# Mutations in a minibinder against a MarR family regulator

The target was a MarR family winged helix-turn-helix transcriptional regulator from Actinomadura.

Target sequence: MPSRTTREPIEFPKPERPAERTEEQELAEVGRAFVAIWCQAQEHVAGHLPPSQLRALQVVADKPGISVRELARELDAMPSSVSRLCERLVVASLLERAPADIDRRQVTLRPTAEGTQVLNDITLQRRADLKTILARMSAEQRSQLLQGLAAFAAHTGTR

Starting binder sequence: PEELIREIEASERELEKLKNEIISLQKQLDAVTDSEEPDSPENVKLKERLKAQISKKTKQTYKLYRYMKKLEKQLEEEIAKLNN

The predicted pose of the binder on its target:
């Protein structure tokens, strides 16, 4: 039956879903749920901190003793903007400044105990949020999810 | 368990209030920092006052968040006892 010349019929009452939806479109759509859970933990723990401040804190925690110039390079941001981010984190008691061991003219950055704890709280919250989701899934669904994510991670060059 | 639930909810409301107050104070600090005379004697005093308020309220949020997590753990334990 030519679809072009026939009125909408009793045989196929609803349109076929477009076959051209790509796997990357589907992945991006379903991946939003994972990203939402991931980001929700940050909002819950430290939603008063702009994402840029939190990202800066994480980079400093990964590289204690980093300078403002080095941090600016890591963040792909202007040094003046990064200096302001660092000042706000110092005011929030999440970062501290220290002179370099050799030169003391270079100021380095380290997380405070509270800065480290905030990052740990976010990690624990994420794990708790993921645990809640996993508990609603069957054992087969959990295995399939973990297998798929492990395969994904192996092809990003990450662990 | 009903008292723990109420206290958790009250703490969540207080935490959200503190979060919004900190955001407002940060905007005020940015406005002074970006003003035409950020280093005038009046603006230096204002910036120091805003920084002190932000630091105090931020420490309060960390304490309140950890208090809430303690209550949530206690609630989980109470619920687990009821399910025996």

All structures and binding effects were predicted by computation, and none was measured experimentally.

Step 1. With Lys51Glu and Tyr62Phe in the binder's second helix, predicted binding was about the same as for the starting design. Lys51 had formed a salt bridge with target Glu87 and rested against Val91, whereas Glu51 only grazed Val91. Phe62, lacking the hydroxyl, lost a hydrogen bond to the backbone of target Ala92. Its ring stayed against target Leu94 and Val118 and exchanged Glu114 for His48, while binder Arg66 gained a salt bridge to Glu114. These gains and losses may have offset each other. The starting design remained the parent sequence, the best design so far and the basis for the next step.

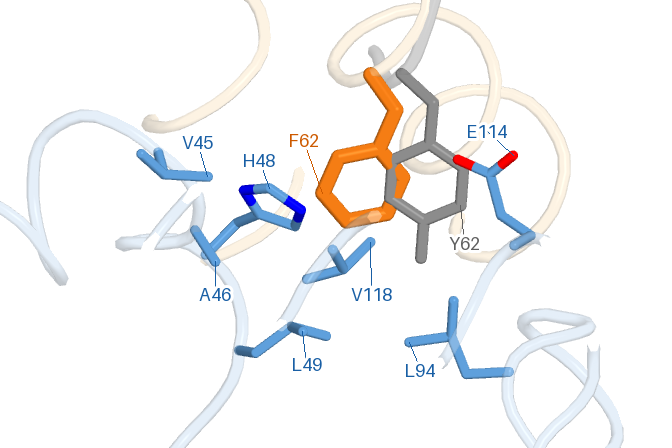
Tyr62Phe near target His48, Leu94, Glu114 and Val118, with the old side chain in gray, the new one in orange and target residues in blue. Only one of the repeated predictions is pictured each time, with dashes for its possible hydrogen bonds; some don't hold up in repeat predictions, and the text doesn't count them.

Step 2. Once Thr33Glu was made in the first helix, the binder was predicted to grip the target more tightly than the parent sequence did. Thr33 had scarcely reached target Arg84, but Glu33 formed salt bridges with both Arg84 and Arg88. The longer, negatively charged side chain probably suited these arginines, which form a positive patch on one face of a target helix. The mutation was carried forward.

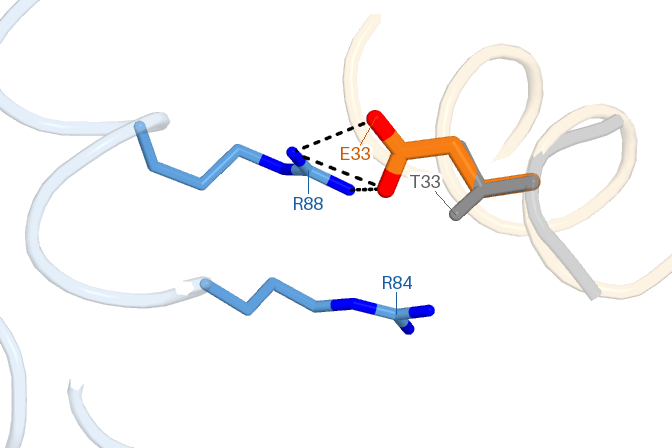
Thr33Glu beside target Arg84 and Arg88.

Step 3. The Ser55Ile variant fell far short of the parent sequence in predicted binding. Ser55, in the second helix, had made only light contact with target Val91 and Ser93. With isoleucine there, the binder could not be placed reliably on the target, so no new contacts could be assigned. A bulkier, branched side chain may not have fitted so close to the target surface. Ser55 was retained.

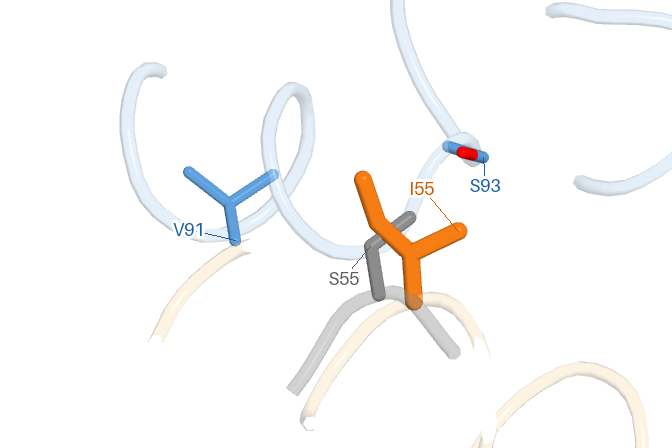
Ser55Ile beside target Val91 and Ser93.

Step 4. With Tyr62Trp in place, computed binding was similar to that of the parent sequence. Tryptophan gave up the hydrogen bond to the backbone of target Ala92, kept contact with Leu94, Glu114 and Val118, and extended to Ala46, His48 and Leu49. Binder Gln26 also gained a hydrogen bond to the backbone of target His48, and binder Thr61 formed one with the same histidine. The wider contact brought no net benefit, and the mutation was not kept.

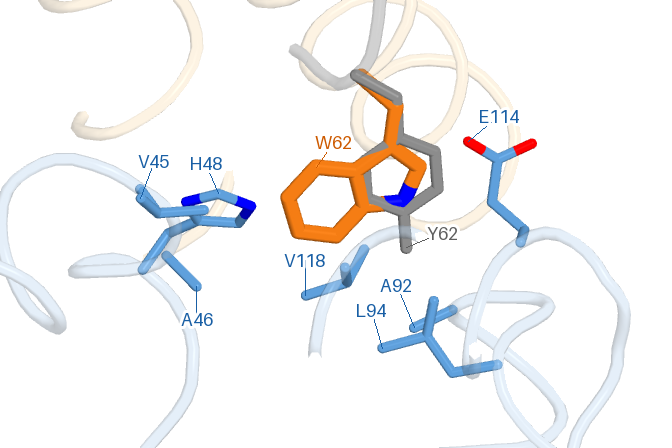
Tyr62Trp among target Ala46, His48, Ala92, Leu94, Glu114 and Val118.

Step 5. Once Leu15Asn and Ile23Tyr were made in the first helix, the binder was expected to hold the target far more loosely than the parent sequence did. Leu15 had brushed target His44, and Ile23 had lain against His48 in a target loop. The variant gave no dependable binding arrangement. Tyrosine may have crowded the loop, or asparagine, a poor helix former, may have unsettled the binder, but the effects could not be separated. Both mutations were discarded.

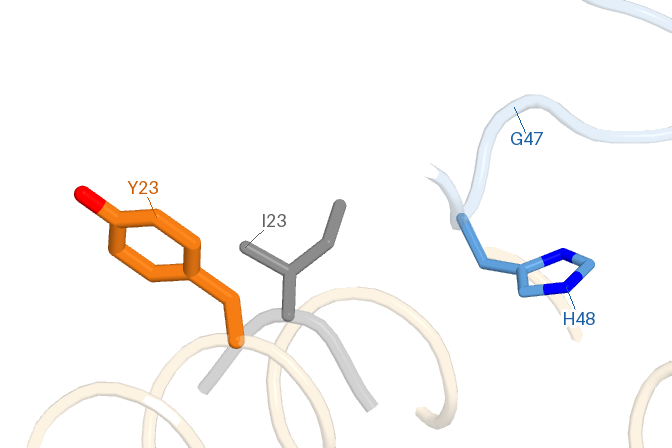
Ile23Tyr beside target Gly47 and His48.

Step 6. The variant carrying Asp30Leu and Tyr62Phe underperformed the parent sequence in modelled binding by a wide margin. Asp30, in the first helix, had formed a salt bridge with target Arg88, which the uncharged leucine hardly touched. Binder Glu33 and Asp34 also lost their salt bridges to target Arg84. Phe62 lost the hydrogen bond to target Ala92, kept its other contacts and added His48. Because Tyr62Phe had been tolerated in step 1, albeit with another mutation, disruption of the acidic cluster was the likelier cause. The parent sequence was unchanged.

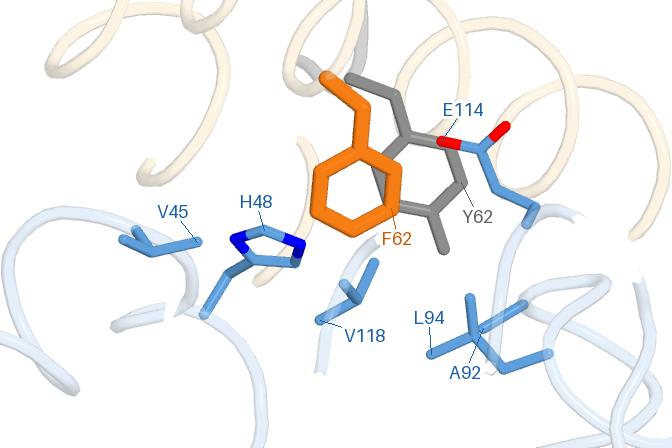
Tyr62Phe with target Val45, His48, Ala92, Leu94, Glu114 and Val118.

Step 7. With Ile54Phe and Tyr62Phe in the second helix, predicted binding was much stronger than for the parent sequence. Ile54 had contacted only target Val91, whereas Phe54 spread across Arg88, Val91 and Ala92. Phe62 again traded the hydrogen bond to target Ala92 for contact with His48. On the binder's first helix, Gln26 gained hydrogen bonds to target Gln53 and Arg88, and binder Asp30 gained a salt bridge to target Arg84. The ring at position 54 plausibly covered more nonpolar surface and steadied Arg88, although neither mutation was tested alone. Both were carried forward.

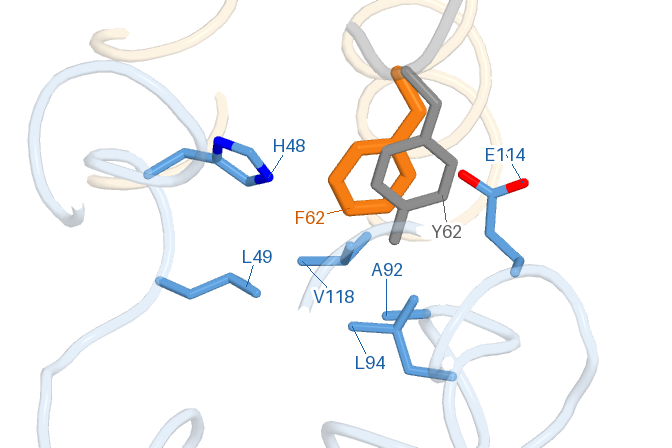
Tyr62Phe with target His48, Leu49, Ala92, Leu94, Glu114 and Val118.

Step 8. Once Gln26Trp and Ala31Glu were made in the first helix, the binder's computed grip was far looser than that of the parent sequence. Trp26 kept the hydrogen bond to the backbone of target His48 and lay against Pro50, Gln53 and Arg88, but glutamine's hydrogen bonds to Gln53 and Arg88 disappeared. Binder Phe54 also lost contact with target Arg88, while binder Tyr65 gained contact with target His44. Position 31 had no lasting target contact in either form. Replacing a polar amide with a bulky ring probably disturbed the network around Arg88, though an effect of Glu31 could not be excluded. Neither mutation was kept.

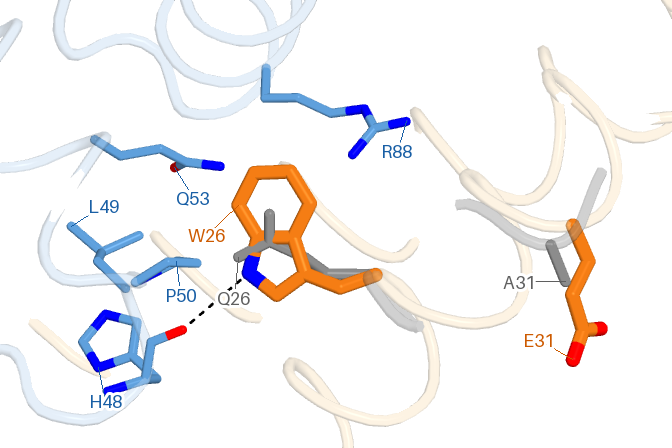
Gln26Trp and Ala31Glu with target His48, Leu49, Pro50, Gln53 and Arg88.

Step 9. The Arg6Lys variant's predicted binding paralleled that of the parent sequence. Neither side chain engaged the target from this position early in the first helix, and the positive charge was preserved, which probably explained the lack of effect. Arg6 was retained.

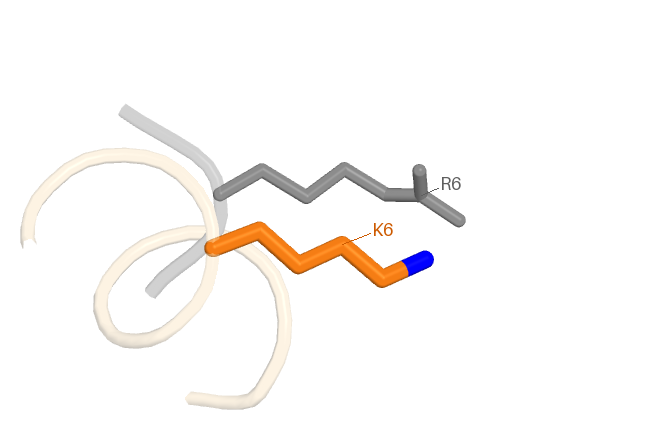
Arg6Lys, with no target residue near enough to be drawn.

Step 10. With Glu33Thr in place, modelled binding was weaker than for the parent sequence. This reversal of step 2 reduced the salt bridges with target Arg84 and Arg88 to glancing contacts, and binder Gln26 lost its hydrogen bond to Arg88. The result supported the inference that a long acidic side chain helped here, even with Phe54 and Phe62 present. Glu33 stayed in the parent sequence.

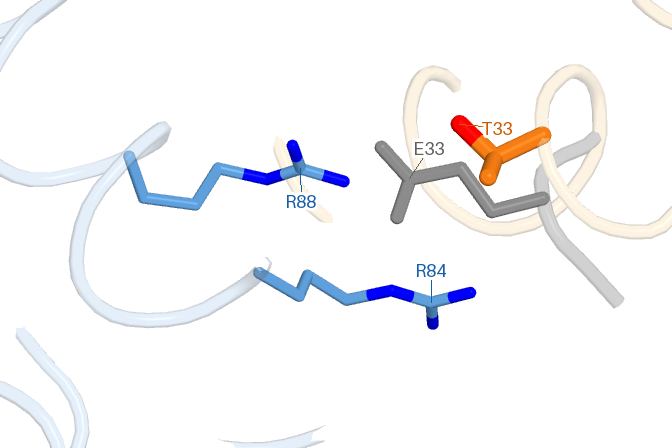
Glu33Thr beside target Arg84 and Arg88.

Step 11. Once Gln26Trp and Thr61Tyr were made, the binder was predicted to grip the target much more loosely than the parent sequence did. Trp26 leaned on target Leu49, Pro50, Gln53 and Arg88 but made none of glutamine's hydrogen bonds. Tyr61, in the second helix, contacted target His48 as threonine had. Binder Glu33 lost its salt bridges to target Arg84 and Arg88, and binder Phe62 lost contact with target Glu114. As in step 8, tryptophan appeared to disrupt the arginine patch, although it was again paired with another mutation. Both mutations were dropped.

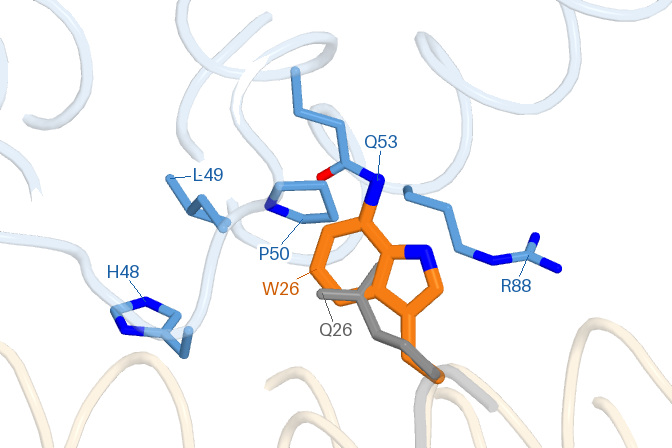
Gln26Trp with target His48, Leu49, Pro50, Gln53 and Arg88.

Step 12. The variant with Lys51Ile and Thr58Asn, both in the second helix, greatly underperformed the parent sequence in computed binding. Ile51 stayed against target Val91 but could not form lysine's salt bridge with Glu87. Asn58 kept threonine's contact with target Ala92 and added a hydrogen bond to His48, while binder Gln26 lost its hydrogen bond to target Arg88. The missing salt bridge may have contributed, but it had also been lost in step 1 without a net penalty, so it seemed an incomplete explanation. Neither mutation was adopted.

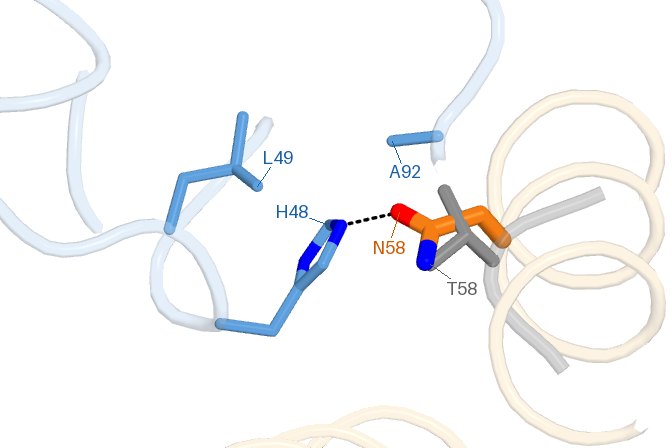
Thr58Asn beside target His48, Leu49 and Ala92.

Step 13. With Tyr65Phe in the second helix, predicted binding was about the same as for the parent sequence. Phe65 preserved tyrosine's contacts with target Val45 and Asp121 and added His44. The ring thus appeared sufficient, with little contribution from the hydroxyl. Tyr65 was retained.

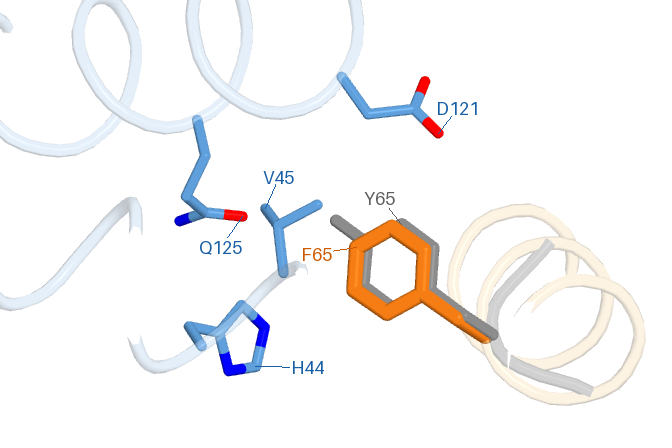
Tyr65Phe among target His44, Val45, Asp121 and Gln125.

Step 14. Once Asn20Ser and Thr58Asn were made, the binder was expected to hold the target more loosely than the parent sequence did. Position 20, in the first helix, made no persistent target contact before or after. Asn58 again kept the contact with target Ala92 and added a hydrogen bond to His48, so the contacts did not explain the decline. Together with step 12, the result suggested that asparagine suited position 58 less well than threonine, though it was never tested alone. The parent sequence was unchanged.

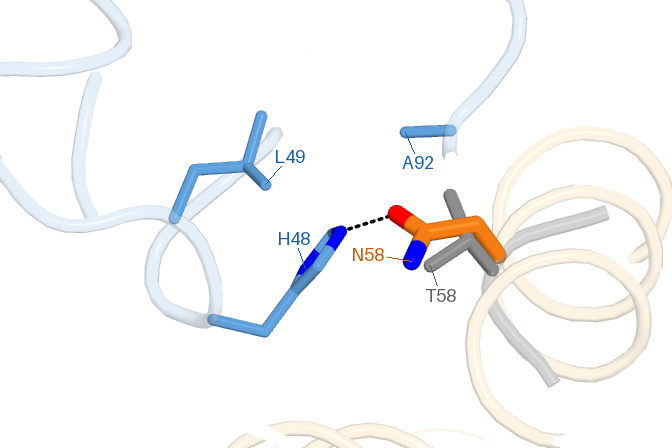
Thr58Asn with target His48, Leu49 and Ala92.

Step 15. The Thr61His variant outperformed the parent sequence in predicted binding. Like threonine, His61 lay against target His48. Binder Phe62 gained contact with target Gln117 and lost Leu94, and binder Arg66 lost a salt bridge to target Glu114. The imidazole ring may have fitted more closely against His48, but the contacts did not clearly account for the gain. The mutation was kept.

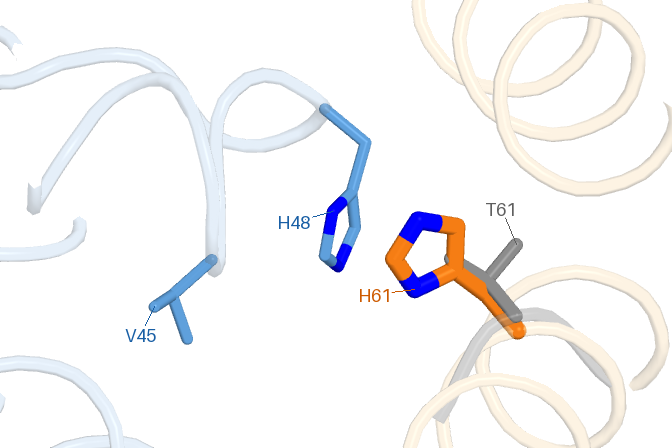
Thr61His beside target Val45 and His48.

The best design combined Thr33Glu, Ile54Phe, Thr61His and Tyr62Phe. Its predicted binding was far stronger than that of the starting design, and its interface was modelled with confidence.

Final binder sequence: PEELIREIEASERELEKLKNEIISLQKQLDAVEDSEEPDSPENVKLKERLKAQFSKKTKQHFKLYRYMKKLEKQLEEEIAKLNN

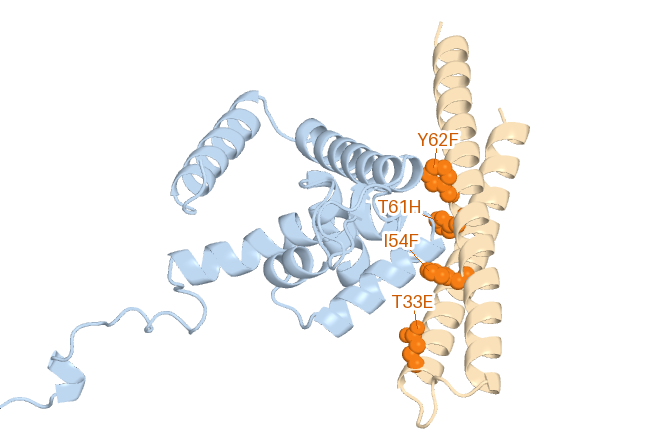
The final complex, with the target in pale blue, the binder in pale orange and the side chains that differ from the start as orange spheres.

The predictions favored an acidic cluster on the binder's first helix, with Asp30, Glu33 and Asp34 facing the patch formed by target Arg84 and Arg88. Glutamate at position 33 had the clearest support, since adding it helped and removing it hurt. Nearby, the preferred design had a polar amide at binder position 26, hydrogen bonded to target Gln53 and Arg88, and the nonpolar binder residues Ile22 and Ile23 against target His48.

On the second helix, the predictions favored phenylalanine at position 54 over target Arg88, Val91 and Ala92, in combination with binder Phe62. They also favored the small binder residues Ser55 and Thr58 beside target Val91 and Ala92, and histidine at position 61 against target His48. Binder Lys51 paired with target Glu87, though that bridge was not always needed. Position 62 tolerated tyrosine, phenylalanine or tryptophan, and position 65 tolerated tyrosine or phenylalanine.

The predictions argued against isoleucine at binder position 55. On the less direct evidence of paired mutations, they also argued against leucine at 30, tryptophan at 26, asparagine at 58, and Leu15Asn combined with Ile23Tyr. Extra contact alone was no assurance of a gain, and the favored designs added it while preserving the salt bridges and hydrogen bonds around the target's arginines.